# Nanobody design against a Listeria floridensis DUF1433 domain-containing protein

Target sequence: MKNQEKELIQEQKPRIEKFLNYNFNNIKSISLTNTYTNPTGVVHIEGYINDDKKLWIDAAVSGKNGVEVVNVTNYIDDHYVKPQYRYKFKNVTDIETEEKAKKKESSSTTTPKKRTFSSRYLR

Starting nanobody, numbered sequentially along the chain: QVQLQESGGGLVQAGGSLRLSCAASGSTLSNAKVDWDRQAPGKQRELVATIFRNGSTDYADSVKGRFTISRDNAKNTVYLQMNSLKPEDTAVYYCNAYIFDSSGRLLEYWGQGTQVTVSS

Co-folded model of the target and the binder:
Amino acid sequence: MKNQEKELIQEQKPRIEKFLNYNFNNIKSISLTNTYTNPTGVVHIEGYINDDKKLWIDAAVSGKNGVEVVNVTNYIDDHYVKPQYRYKFKNVTDIETEEKAKKKESSSTTTPKKRTFSSRYLR
Amino acid sequence: QVQLQESGGGLVQAGGSLRLSCAASGSTLSNAKVDWDRQAPGKQRELVATIFRNGSTDYADSVKGRFTISRDNAKNTVYLQMNSLKPEDTAVYYCNAYIFDSSGRLLEYWGQGTQVTVSS
């Protein structure tokens, strides 16, 4: 069961990292330690941030593609959250949708031409 | 109103043993991550042992092989069995639990501590 635990953690780690880095400041490292199944049958991944085992995190593997939100302690929420996300986090699916829209917009534009000011402008 | 209460500390000679207890009220420890920390005078608080929700455990290098953390769900209590005690184990020992509340928030609770004194 250690191998299945390691495989799940490895699979979900990019989603956990994406959530934490998007919604929080000063995330310097993310360590994922173990899994458990809660009484309703949902698998969770536990870990900590910034090499501090007291900065504890817990992510339910409950969405269609896995982790959508990482639960953090009140201390992490109070000291690390980005102000714009204090009352509502952006979940992983929404982050990914935003990233896809930015890539599509970027790949459809050639190198931007330098805008030149022209005296032909009449009004 | 979750409360954690440590007990079982005291004075013991080097080489001796103690068992600390962390009893919870107002919530269950059966699904909690529980830590034992210690703090000696003039030192920073040190994480000593952890029991995770899945029952696995982890220890500080300084106590591996001497200390054992365990959980008794019937008594809603987590224990720290401390064997082969050394004077450097002298500290106040605290339990700390991470518990989800009914609305799904992850909350951190601390006990008030129990003194362990190991004489040479």
């Amino acid at each position: 069961m250690k191998n299945q635990e390691k495989e799940l953690i490895q699979e979900q780690k990019p989603r956990i990292e994406k959530f934490l880095n998007y919604n929080f400041n000063n995330i310097k490292s993310i360590s994922l330690t173990n899994t458990y199944t809660n009484p309703t049958g949902v698998v969770h991944i536990e870990g900590y941030i910034n090499d501090d085992k007291k900065l504890w995190i817990d992510a339910a593997v409950s969405g269609k593609n896995g982790v959508e939100v990482v639960n953090v302690t009140n201390y992490i929420d109070d000291h690390y959250v980005k102000p714009q996300y204090r009352y509502k986090f952006k979940n992983v699916t929404d982050i990914e949708t935003e990233e896809k829209a930015k890539k599509k917009e970027s790949s459809s534009t050639t190198t931007p031409k330098k805008r030149t000011f022209s005296s032909r402008y009449l009004r | 109103q979750v409360q954690l209460q440590e007990s079982g500390g005291g004075l013991v000679q080097a080489g001796g043993s103690l068992r600390l207890s962390c009893a919870a009220s107002g919530s269950t420890l059966s699904n909690a991550k529980v830590d034992w920390d210690r703090q000696a005078p003039g030192k920073q608080r040190e994480l000593v042992a952890t029991i995770f929700r899945n029952g696995s455990t982890d220890y500080a290098d300084s106590v591996k092989g001497r200390f054992t953390i365990s959980r008794d769900n019937a008594k809603n209590t987590v224990y720290l069995q401390m064997n082969s005690l050394k004077p450097e184990d002298t500290a106040v020992y605290y339990c700390n639990a991470y518990i989800f509340d009914s609305s799904g928030r992850l909350l951190e609770y601390w006990g008030q501590g129990t003194q362990v004194t190991v004489s040479s």

All structures and binding effects described here come from computation, with nothing measured in the laboratory.

## CDR2 beside target Y36 and E46

R53I, in the nanobody's CDR2, was predicted to improve binding. Arginine had lain against target Y36 and E46 and formed salt bridges with target E46 and D58, whereas isoleucine kept only the Y36 contact. Nearby, binder F100 reached target H44, while binder F52 lost its contacts. The exposed salt bridges may have been worth little, though the contacts do not clearly explain the gain. This variant became the running best.

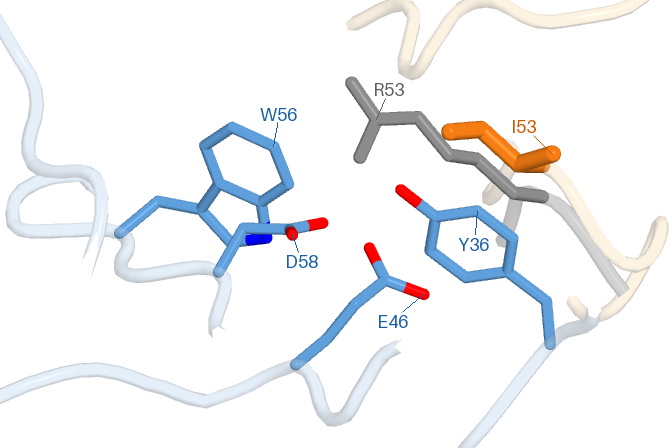
R53I with target Y36, E46, W56 and D58; close-ups show the old side chain in gray, the new one in orange and target residues in blue. Here and below, any dashes link polar atoms that lie close in one sampled model; the text follows the consensus of the predictions, so the two can differ.

I53V, at the same position, was disfavored by the calculation. Valine retained the contact with target Y36 and also met target E46, hydrogen-bonding to it through the backbone. Binder D37 and L47 lost some contact with target K54 and K53, respectively, but these mixed changes offered no clear cause. Isoleucine stayed.

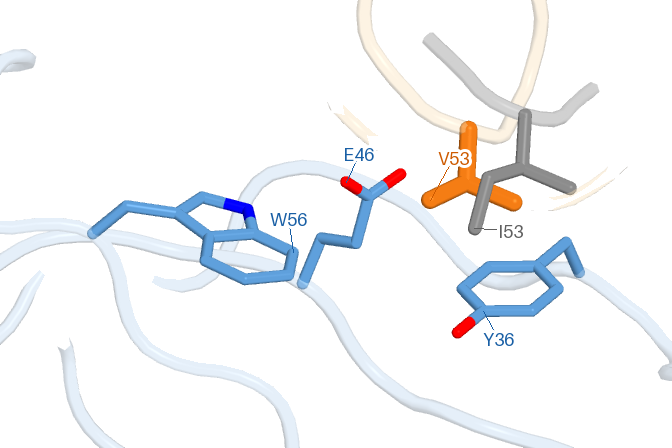
I53V with target Y36, E46 and W56.

## Around target K54 and W56

Y98H, in CDR3, was predicted to be severely damaging. Tyrosine had rested against target W56 and T73, and with histidine the model could not place the nanobody reliably. A more polar ring may suit this partly hydrophobic surface poorly.

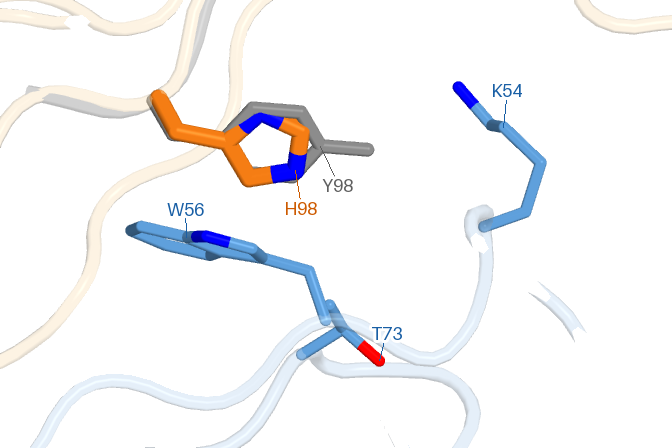
Y98H laid onto the earlier design's pose, with target K54, W56 and T73.

The calculation strongly disfavored D35S, in CDR1. Aspartate had formed a salt bridge with target K54, and the serine variant had no dependable binding arrangement. Serine is shorter and uncharged, so the lysine probably needed the lost carboxylate.

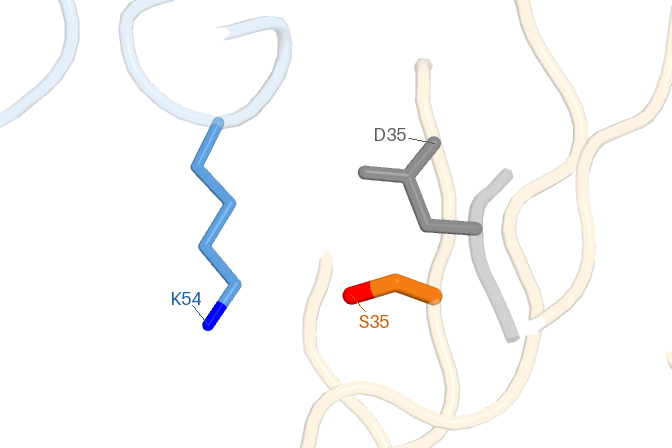
D35S with target K54.

## The CDR2 backbone and neighboring CDR1

I53G was predicted to be advantageous. The side-chain contact with target Y36 disappeared, and the glycine backbone hydrogen-bonded to target E46. Binder N31 moved from target P39 to Y36, and binder K33 gained a hydrogen bond to the backbone of target K53, though it also neared the like charge of target K54.

Glycine may have let the loop settle in a way the other residues could not. Neither smaller size nor the E46 bond is a sufficient explanation, since valine offered both and fared worse than isoleucine. The G53 variant became the running best and the basis for subsequent substitutions.

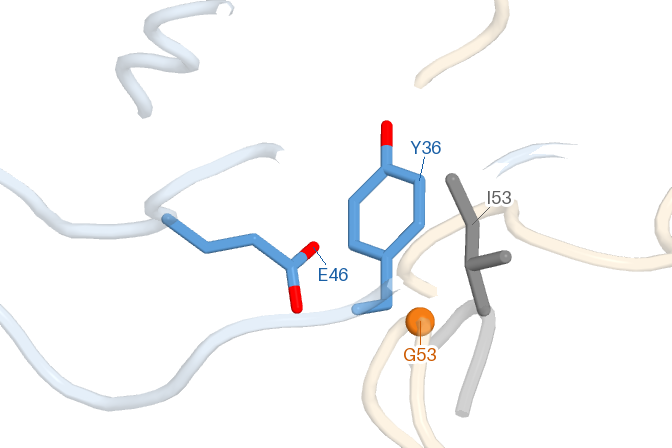
I53G with target Y36 and E46.

K33L, in CDR1, was predicted to impair binding greatly. Lysine had lain along target W56 and hydrogen-bonded to the backbone of target K53. Leucine removed the positive charge near target K54, yet no credible complex emerged. The lysine's reach and polar tip apparently outweighed any repulsion.

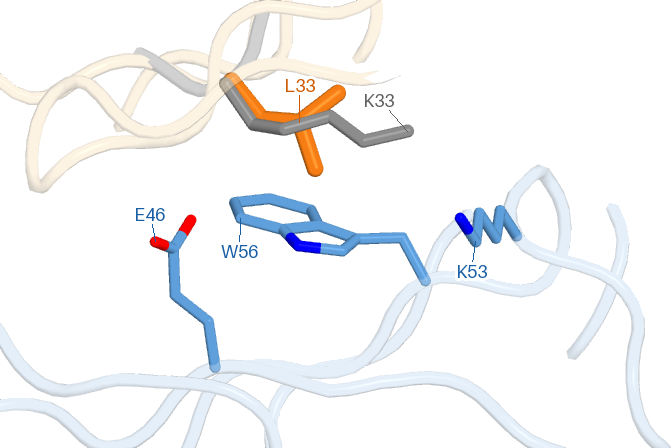
K33L with target E46, K53 and W56.

## Side chains flanking target W56

F52Y, in CDR2, was predicted to be tolerated, with essentially no change. Phenylalanine had touched target N34 and W56; tyrosine kept W56 and exchanged N34 for E46. The shared aromatic ring probably did the useful work, and F52 was retained.

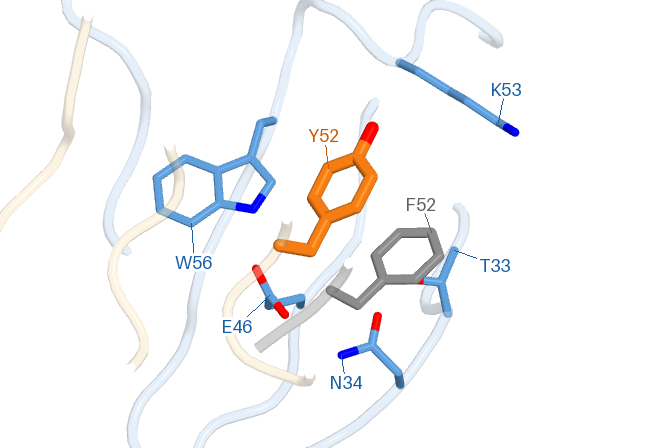
F52Y with target T33, N34, E46, K53 and W56.

A large loss of binding was predicted for L106H, in CDR3. Leucine had nestled among target W56, I57, N71, V72 and T73, whereas histidine only grazed target V72 and N74. Binder R105 picked up contacts with target D77, R86 and F89, suggesting that the nanobody had shifted. The polar imidazole was probably a poor match for the nonpolar surface that leucine had covered.

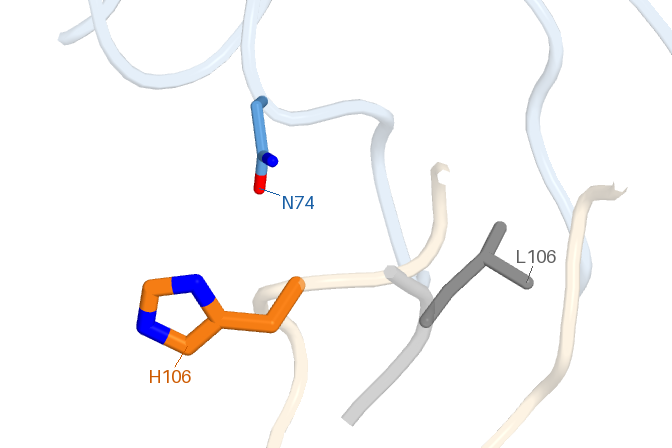
L106H with target N74, showing the old binder laid onto the new pose.

Y98V came out as neutral in the calculation, leaving Y98 in place. Valine preserved the contacts with target W56 and T73 but gave up tyrosine's contact with target K54, including the hydrogen bond to its backbone. Together with the histidine result, this suggested that nonpolar contact mattered more here than a ring or a hydroxyl.

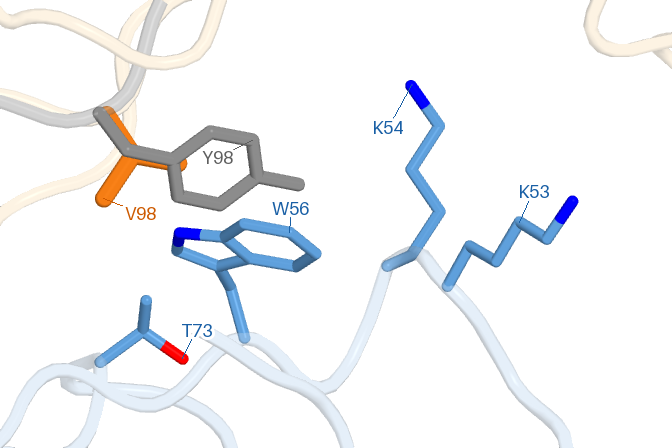
Y98V with target K53, K54, W56 and T73.

## Along the target's strands

N54Y, in CDR2, was heavily disfavored by the calculation. Asparagine had fitted against target N34 and Y36, hydrogen-bonding to target E5 and the backbone of target T35. With tyrosine, the nanobody's placement became uncertain. The ring was probably too bulky and could not reproduce the amide's bonds.

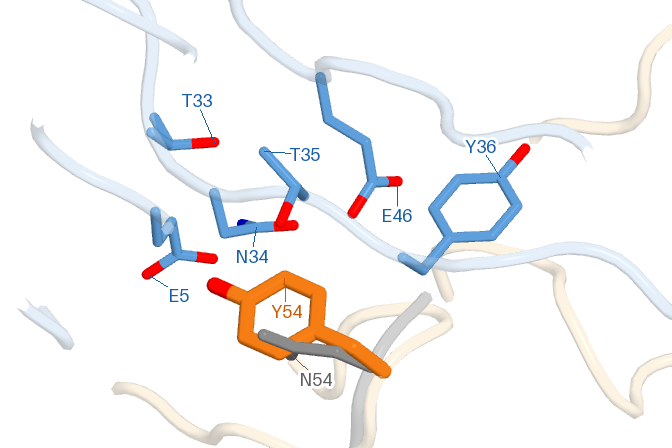
N54Y laid onto the earlier design's pose, with target E5, T33, N34, T35, Y36 and E46.

F100L, in CDR3, left predicted binding about the same. Phenylalanine had spanned target H44, D58 and N71, while leucine reached only N71, which binder L106 no longer touched. The ring's wider coverage therefore seemed dispensable, but the running best kept F100.

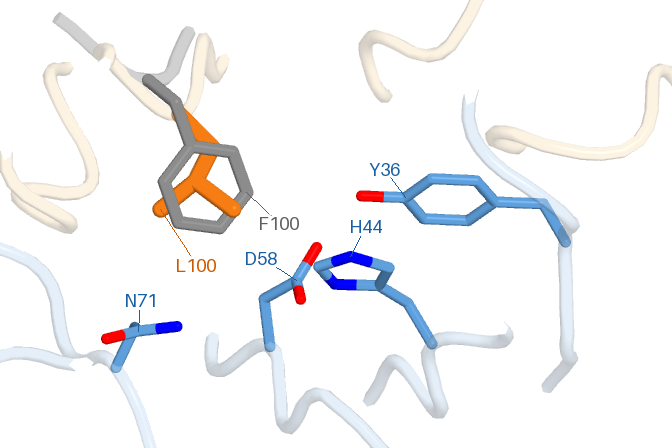
F100L with target Y36, H44, D58 and N71.

F52G was predicted to be damaging. Glycine lost the ring's contact with target W56 and merely brushed target N34 and E46. Binder L106 also came away from target W56 and I57. Since tyrosine had been tolerated, a large side chain here probably helped seat the nanobody around the tryptophan.

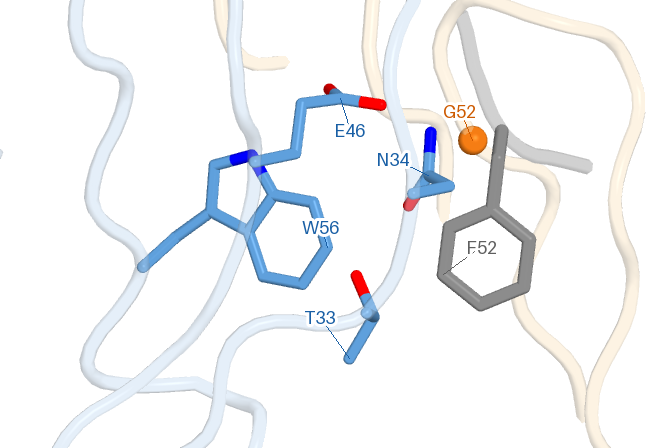
F52G with target T33, N34, E46 and W56.

N54E was predicted to impair binding severely. The model found no trustworthy complex to replace the one in which asparagine bonded to target E5 and T35. Glutamate is longer, lacks a side-chain hydrogen-bond donor and would bring negative charge near target E5 and E46. Both replacements thus pointed to a need for a compact, neutral polar residue.

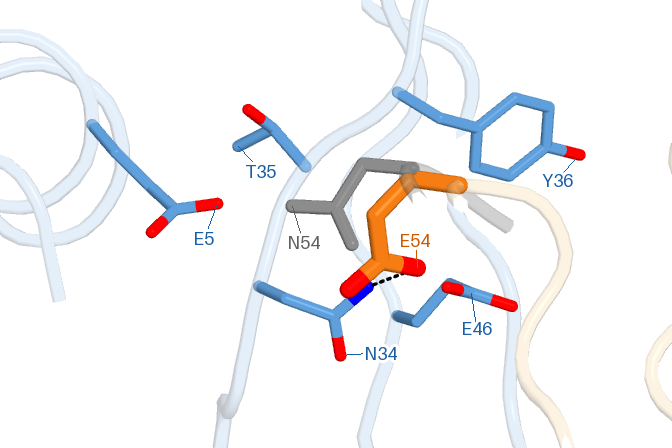
N54E with target E5, N34, T35, Y36 and E46.

## CDR3 against the target's loops

The calculation sharply disfavored N96R, at the base of CDR3. Asparagine had hydrogen-bonded to target K54, but arginine found no lasting partner, and the salt bridge from binder D35 to that lysine was lost too. A long, positive side chain probably crowded and repelled the lysine. New contacts elsewhere, including one from binder E108 to target N74, did not compensate.

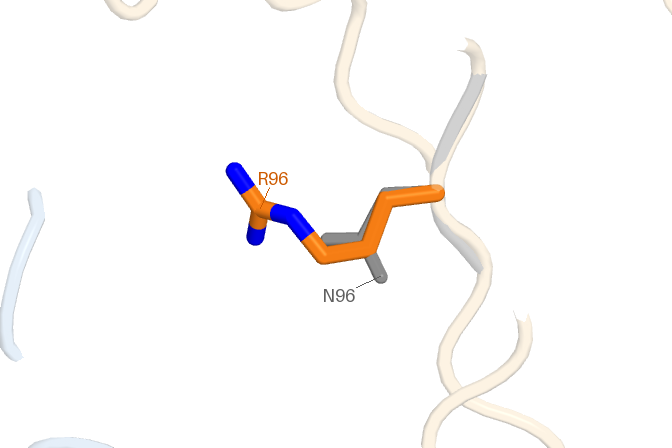
N96R with the old binder laid onto the new pose and no target residue close enough to be drawn.

L106F was predicted to be tolerated without a clear gain, so leucine stayed. Phenylalanine kept the contacts with target W56, I57, N71, V72 and T73 and added target D58. The site evidently had room for a ring, suggesting that histidine's problem had been polarity rather than size.

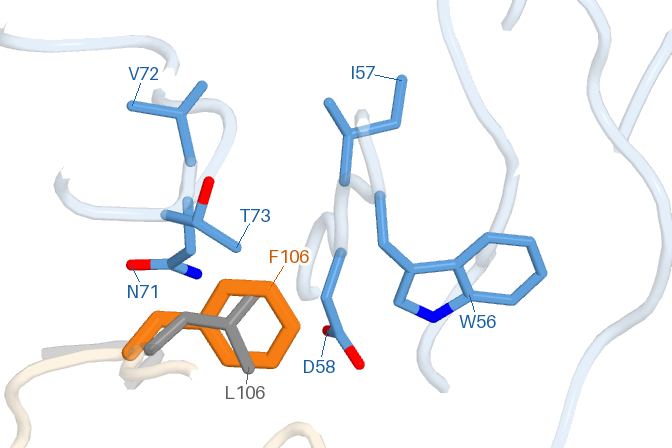
L106F with target W56, I57, D58, N71, V72 and T73.

## The complex

The best design overall differed from the start only by R53G, reached through isoleucine. Its predicted binding was far better, and its interface was modelled with confidence.

Final nanobody: QVQLQESGGGLVQAGGSLRLSCAASGSTLSNAKVDWDRQAPGKQRELVATIFGNGSTDYADSVKGRFTISRDNAKNTVYLQMNSLKPEDTAVYYCNAYIFDSSGRLLEYWGQGTQVTVSS

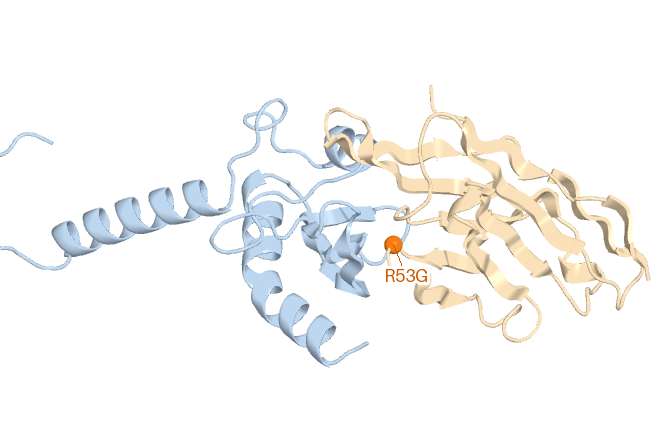
The whole final complex, with the target in pale blue, the binder in pale orange and the position of the R53G substitution as orange spheres.

## What this target wants from a binder

The predictions favor acidic and neutral polar partners around target K54, supplied by binder D35 and N96; serine at 35 and arginine at 96 were both costly. They also favor keeping binder K33, with its backbone hydrogen bond to target K53, over leucine. The salt bridges from binder D37 to target K54 and binder D58 to target K53 were present but never tested by substitution.

Around target W56 and the N71–T73 loop, the calculations favor nonpolar contact with some freedom of shape: F or Y at binder position 52, Y or V at 98, F or L at 100, and L or F at 106. They argue against histidine at 98 or 106 and against removing the side chain at 52.

Beside target N34–Y36 and E46, the predictions favor glycine at binder position 53, even over an arginine that makes salt bridges. At binder position 54 they favor asparagine, with its hydrogen bonds to target E5 and T35, and count against a bulky or acidic replacement.